The target is a DUF2007 domain-containing protein from Acidimicrobiales, and the sequence used here may be just one domain of it. The binding site spans a stretch rich in glutamate and histidine near the N-terminus, one side of a helix, and the neighboring strands and loops.

Target sequence: MGWFARRKAAGVEHEEHEEPVVIDLGLQKGFEVEYQVSRLHELGLEVFLLAQSENPRLGDLFPKHCRLYVPPADVPRVRAELEAVGLL

The binder is a 119-residue nanobody that starts as: QVQLVESGGGLVQAGGSLRLSCGASGTTDGIITMGWYRQASGKQRELVASISSSGGTAYADSVKGRFTISRDNAKNTVYLQMNSLKPEDTAVYYCKASRFAGGSYYYYWGQGTQVTVSS

A model of the two together, with the target as the first chain:
């Protein structure tokens, strides 16, 4: 904590940010998309899954609206991988 | 803000081992990936290994089978076990955390720790 917070090199915080690209996967079984997210992470692709139930009482047994947030530079590779497995 | 504290670098003979640690503190909800990059003198920074919140790991080809990344789920801490070290592994090793929050990606870097592998 202490030393690094005070010693930001070159006067720049070591924090960067960027806006994602959103890939809408539609209604999917959440576990299938979660498996693919893990596989994308194994390729170094830092995707974030938002899986939303229309009825939260129904839990994981029902399809969820899945949106994948993707760093812009990773979009071409992520799209290719998802197309290869039929999620796009 | 996420703060990353690295430790475990140093000088080691070829064939030896080191274990790097990186702890994340501060606003750590939403961290999706933590990992290690390295930069040798005169070269571009390259991914060494990463681990995601879903448990997926990625490794550079040059370290696969020799380095293992792991995570302590309770601490937001990642470790890089580096075995069978070679002089080519000499570099500054940087911890990186990627966090998704508020609809955006945020990337945090440690200050780096030197690893030097001598013959």
């Amino acid at each position: 904590m202490g030393w690094f917070a005070r010693r930001k090199a070159a006067g720049v915080e070591h924090e960067e940010h960027e806006e994602p690209v959103v890939i809408d996967l539609g209604l999917q079984k959440g576990f299938e998309v979660e498996y693919q997210v893990s596989r994308l992470h194994e390729l170094g692709l830092e995707v974030f899954l938002l899986a939303q139930s229309e009825n939260p009482r129904l839990g994981d047994l029902f399809p969820k609206h899945c949106r994948l947030y993707v760093p812009p530079a990773d979009v071409p590779r992520v799209r290719a991988e998802l197309e290869a497995v039929g999620l796009l | 803000q996420v703060q990353l504290v690295e430790s475990g670098g140093g000088l080691v003979q070829a064939g030896g081992s080191l274990r790097l640690s990186c702890g994340a503190s501060g606003t750590t909800d939403g961290i999706i990936t933590m990992g290690w990059y390295r930069q040798a003198s005169g070269k571009q920074r390259e991914l060494v290994a990463s681990i995601s919140s879903s448990g997926g790991t990625a490794y550079a080809d040059s370290v696969k089978g020799r380095f293992t990344i792991s995570r302590d789920n309770a601490k937001n801490t990642v470790y890089l076990q580096m075995n069978s070290l070679k002089p080519e592994d000499t570099a500054v090793y940087y911890c990186k955390a990627s966090r998704f929050a508020g609809g955006s990606y945020y990337y945090y870097w440690g200050q780096g720790t030197q690893v030097t592998v001598s013959s």

Residues are numbered sequentially along each chain, not by an antibody scheme. Every structure and every shift in binding described here comes from computation, not experiment.

In the starting model, the nanobody's CDR1 lies against the target's E46 and F48, and CDR2 meets the helix at H41 and E42. CDR3 runs along E16 to E18, covers a patch around P20 and Y69, and reaches E46 through its own K96 and S98. Each candidate mutates the parent sequence, meaning the best design so far, and is compared with it.

The first candidate changes Y to A at position 107, in CDR3. Its predicted affinity stands far below that of the parent sequence. The binder's Y107 pairs its backbone with the target's E16, rests against E16 and E18, and hydrogen bonds to E18. With alanine, the model finds no reliable binding arrangement, which suggests the side chain helps hold this stretch of CDR3 in place.

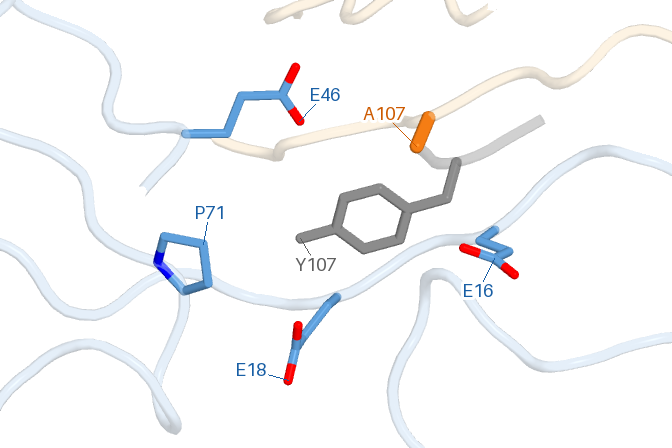
Y to A at position 107 near the target's E16 and E18, with the old side chain in gray, the new one in orange and target residues in blue. Here and below, any dashes link polar atoms that lie close in one sampled model; a bond that most other predictions lack is treated as absent in the text.

Changing T to D at position 33, in CDR1, appears to impair predicted binding severely. The neutral threonine sits against the target's E46, whereas the aspartate version has no dependable modelled complex. Bringing a negative charge up to a glutamate is a likely cause.

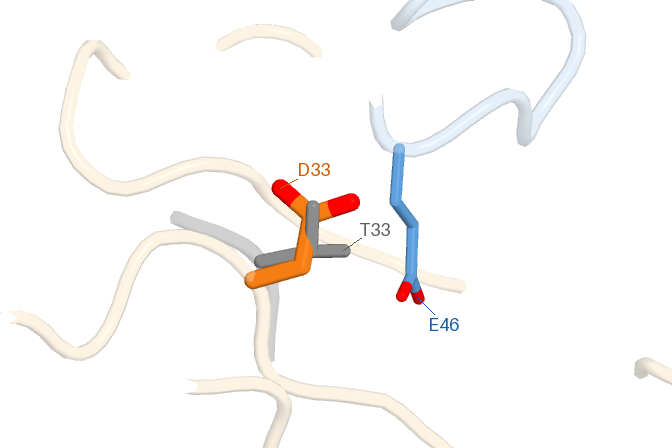
T to D at position 33, with the target's E46.

Next door in CDR1 comes I to K at position 32. The way I see it, this is a large loss for predicted binding. Isoleucine touches the target's E46 and F48. Lysine might seem a natural partner for E46, but it forms no salt bridge and keeps only F48. Elsewhere, the binder's S52 and S54 lose their hydrogen bonds to H41, and its F100 leaves P20. A compact hydrophobic side chain here may help seat the surrounding loops.

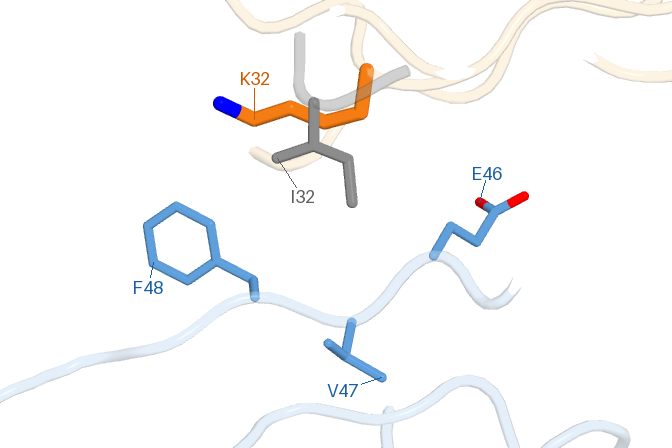
I to K at position 32, with the target's E46, V47 and F48.

The next candidate pairs S to N at position 52, in CDR2, with S to Q at position 98, in CDR3. The computed effect on binding is strongly detrimental. The binder's S52 hydrogen bonds to the target's H41, and its S98 to E46. Amides can make such bonds too, but they need more room, and this candidate cannot be placed on the target with confidence. Either mutation could be responsible.

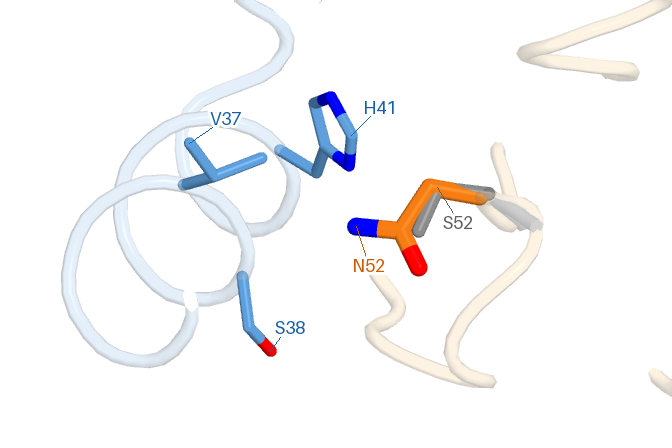
S to N at position 52, with the variant laid onto the earlier design's pose beside the target's V37, S38 and H41.

Back in CDR3, S replaces Y at position 107, a mutation that goes down as sharply affinity-reducing in the prediction. Serine keeps the backbone bond to the target's E16, but the packing on E16 and E18 and the hydrogen bond to E18 disappear. A new bond from the binder's T33 to E46 does not compensate. A hydroxyl on so short a side chain probably cannot reach where tyrosine's does.

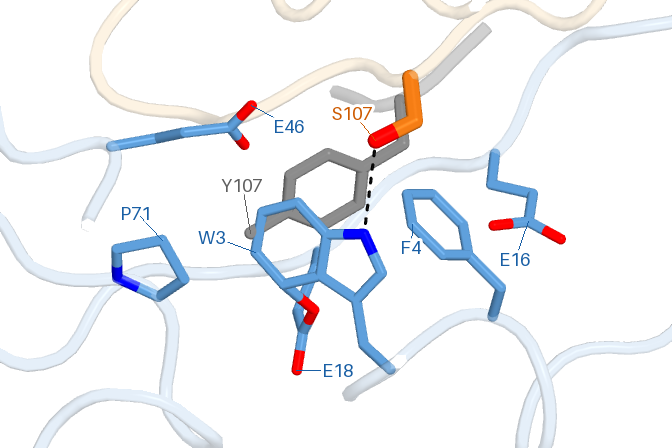
Y to S at position 107, with target residues including E16, E18, E46 and P71.

With F to Y at position 100 and Y to L at position 105, both in CDR3, predicted affinity falls below that of the parent sequence. The binder's F100 lies on the target's P20, F48 and Y69, and tyrosine there gives up P20. The binder's Y105 covers P20, E46, Y69, V70 and P71 and hydrogen bonds to the backbone of E46 and Y69. Leucine retains only P20, P71 and a backbone bond to E18. Although the binder's W109 picks up H14, the patch is less well covered, which may explain the drop. The blame cannot be divided between the mutations.

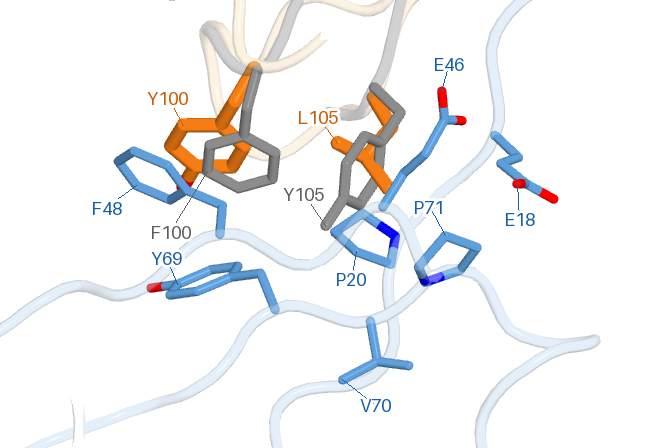
F to Y at position 100 and Y to L at position 105, with target residues including P20, F48, Y69 and P71.

On its own, Y to F at position 105 appears to improve binding in the model. Phenylalanine keeps the backbone bond to the target's E18 and the packing on P20, Y69, V70 and P71, while the binder's W109 again meets H14. The E46 contact and the hydrogen bonds to the backbone of E46 and Y69 are gone. Perhaps those bonds never repaid the cost of stripping water from the hydroxyl, and the ring is what matters. This candidate becomes the parent sequence.

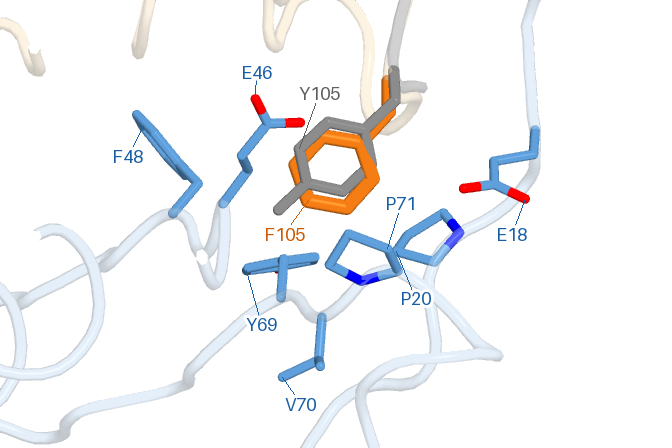
Y to F at position 105, with target residues including P20, E46, Y69, V70 and P71.

The same position then goes from F to I at 105, which I read as a major loss for predicted binding. Like leucine, isoleucine holds the target's E18, P20 and P71 but misses Y69 and V70. The binder's F100 also slips off P20. Hydrophobicity alone seems insufficient here, and a flat ring probably spans the patch better than a branched chain.

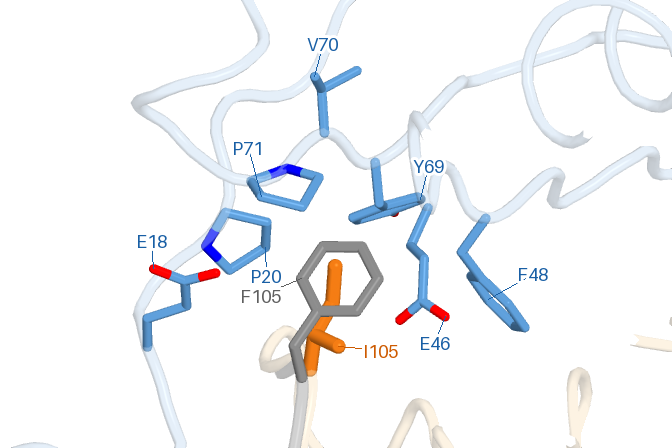
F to I at position 105, with target residues including P20, Y69, V70 and P71.

Next come S to G at position 54, in CDR2, and S to R at position 104, in CDR3. Their predicted effect on binding is favorable. In the current parent sequence, S54 only grazes the target's S38 and H41, and glycine makes no lasting contact. At 104, a hydrogen bond to the target's E19 becomes a salt bridge, with the arginine also lying along the glutamate. The binder's W109 trades its H14 contact for a hydrogen bond to E16. Charge pairing is an appealing explanation, though neither mutation is tested alone. Both are carried forward.

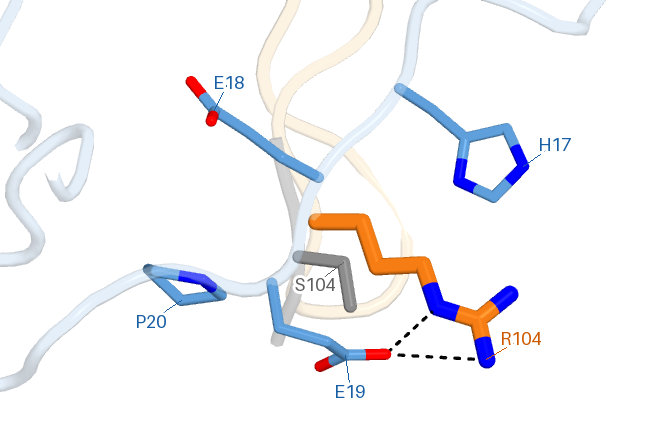
S to R at position 104, with the target's H17, E18, E19 and P20.

Another candidate combines I to L at position 32, in CDR1, with Y to F at position 107, in CDR3. The pair is predicted to be strongly affinity-reducing. At this stage the binder's I32 only brushes the target's H41, E46, V47 and F48, while its Y107 still grips E16 and E18. Both substitutions look conservative, yet no trustworthy complex emerges, so there are no new contacts to interpret.

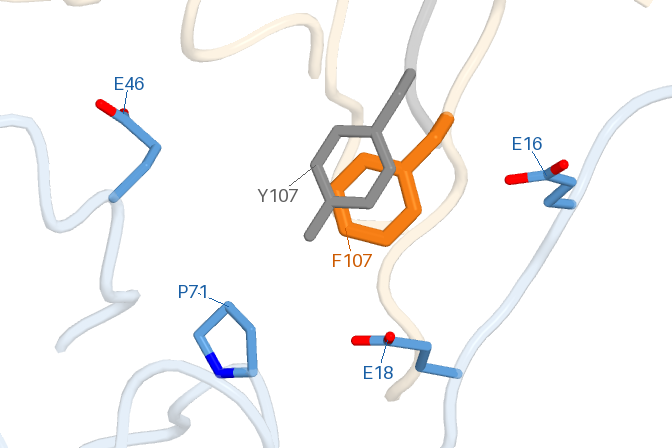
Y to F at position 107, with the target's E16, E18, E46 and P71.

With Y to F at position 107 alone, computed affinity stands far below that of the parent sequence. Phenylalanine preserves the backbone bond to the target's E16 and still touches E18, but loses the E18 hydrogen bond and the E16 packing. The binder's W109 also lets go of E16. Together with the alanine and serine results, this suggests that 107 needs both ring and hydroxyl. The very swap predicted to help at 105 hurts here, where the hydroxyl has a carboxylate to pair with.

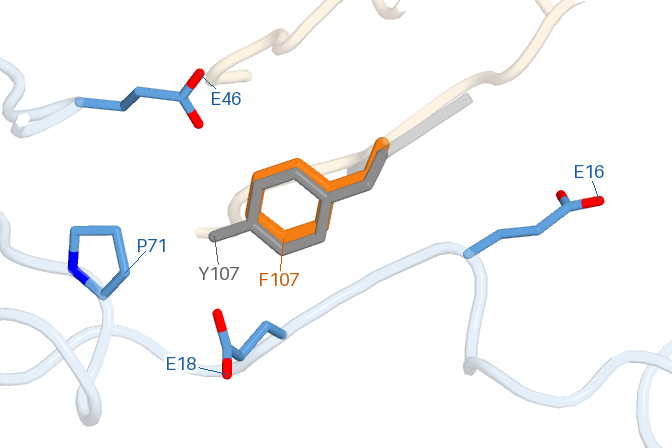
Y to F at position 107 as a single mutation, with the target's E16, E18, E46 and P71.

Combining S to L at position 52, in CDR2, with G to R at position 103, in CDR3, appears to weaken modelled binding greatly. Leucine rests on the target's H41, as serine does. Glycine only skims E19 and P20, while arginine hydrogen bonds to Y69. The binder's I32 and F105 gain packing on F48, but its F100 loses P20 and its W109 loses E16. The larger side chains may shift the loops, though which one does the damage is unresolved.

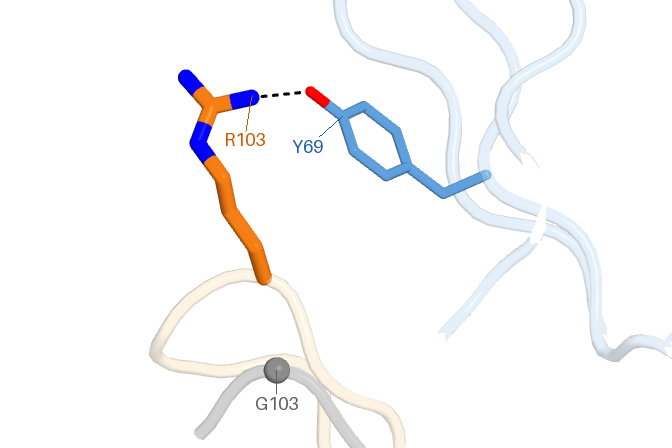
G to R at position 103, with the target's Y69.

As I see it, F to L at position 100, in CDR3, is a heavy loss for predicted binding. Leucine still reaches the target's F48 and Y69 but not P20, and the binder's W109 loses its bond to E16. Tyrosine at 100 also missed P20, so phenylalanine's particular shape may be what lets it bridge the patch.

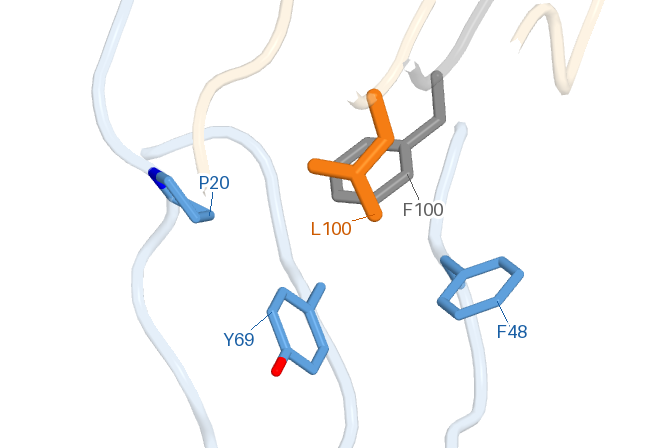
F to L at position 100, with the target's P20, F48 and Y69.

The expected effect of G to A at position 56, in CDR2, is favorable for binding. Glycine makes only glancing contact with the target's E42, whereas alanine settles against H41. The added methyl group plausibly fills a small gap beside the helix. The binder's W109 loses its bond to E16 here too, so that bond seems dispensable. The alanine joins the parent sequence.

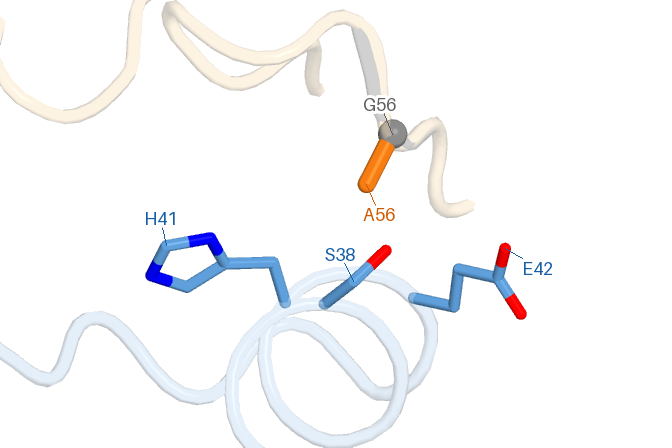
G to A at position 56, with the target's S38, H41 and E42.

In CDR3, G to P at position 103 is classed as affinity-reducing by the prediction. Both residues sit at the fringe of the target's E19 and P20, so the local contacts explain little. The binder's W109 gains a backbone bond to H14, but its F100 comes off P20. Proline may deny the loop a shape that flexible glycine allows.

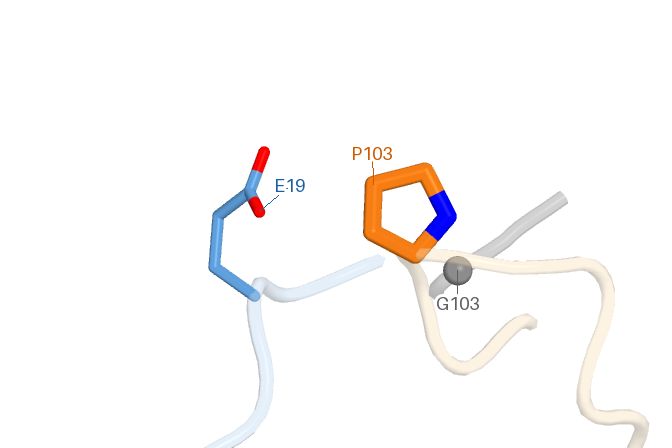
G to P at position 103, with the target's E19.

After S to L at position 52, in CDR2, and F to Y at position 100, in CDR3, predicted affinity sits far below that of the parent sequence. The original residues lie on the target's H41 and on the P20, F48 and Y69 patch, respectively. With both replaced, the model settles on no convincing arrangement. Each mutation has appeared in another unfavorable pair, but neither has been isolated.

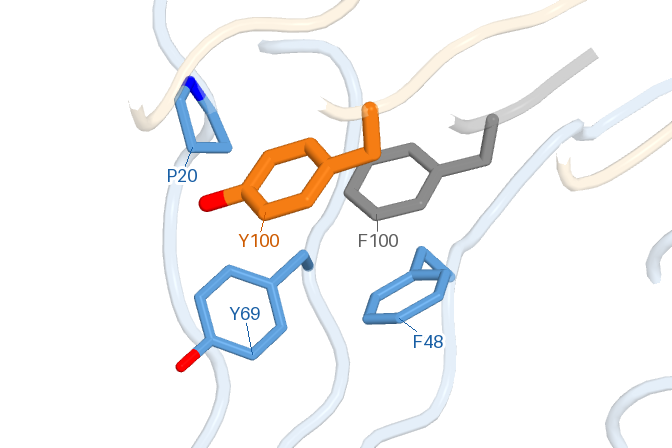
F to Y at position 100, with the target's P20, F48 and Y69.

Changing T to E at position 33, in CDR1, appears to damage predicted binding badly. Glutamate touches the target's E46 as threonine does, but puts like charges close together, and the binder's F100 loses P20. Repulsion would account for the results with both this glutamate and the earlier aspartate.

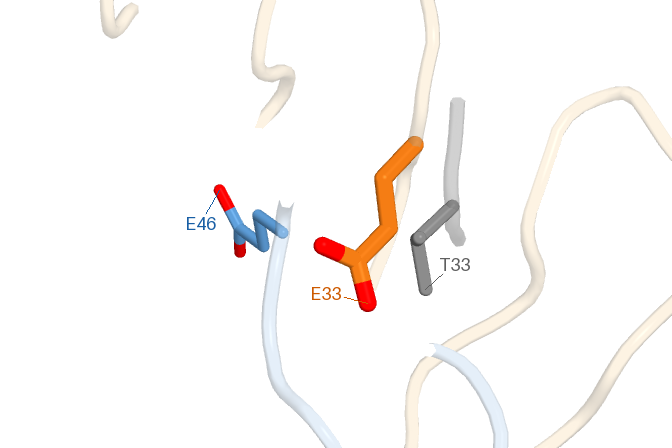
T to E at position 33, with the target's E46.

The best design overall carries S to G at position 54, G to A at position 56, S to R at position 104 and Y to F at position 105. It is predicted to bind far better than the starting nanobody, and its interface is modelled with confidence.

Final sequence: QVQLVESGGGLVQAGGSLRLSCGASGTTDGIITMGWYRQASGKQRELVASISSGGATAYADSVKGRFTISRDNAKNTVYLQMNSLKPEDTAVYYCKASRFAGGRFYYYWGQGTQVTVSS

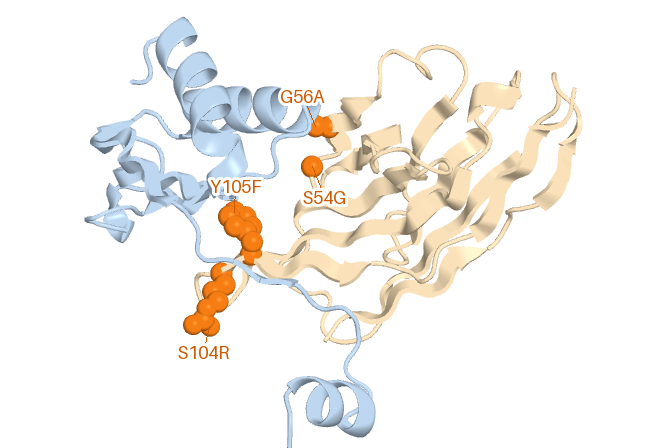
The whole final complex, with the target in pale blue, the binder in pale orange and side chains that differ from the start as orange spheres.

For this target, the predictions favor phenylalanine at binder positions 100 and 105, together covering the target's P20, F48, Y69, V70 and P71. Aliphatic replacements fare poorly, and every candidate in which F100 is seen to leave P20 is predicted to bind worse. Along the acidic stretch, they favor CDR3 backbone pairing with E16 and E18, a full tyrosine at 107 and, with the caveat that it arrived alongside G54, arginine at 104 facing E19.

Around the target's E46, the best model keeps the binder's K96 salt bridge, its S98 hydrogen bond and a neutral T33, with I32 against nearby F48. Beside the helix, it uses small side chains, with the binder's S52 and A56 on H41 and A58 on E42. The changes to avoid, going by the predictions, are acids at 33, lysine at 32, proline at 103 and any trimming of Y107. Larger residues at 52 also look risky, though they are only ever tested alongside other mutations.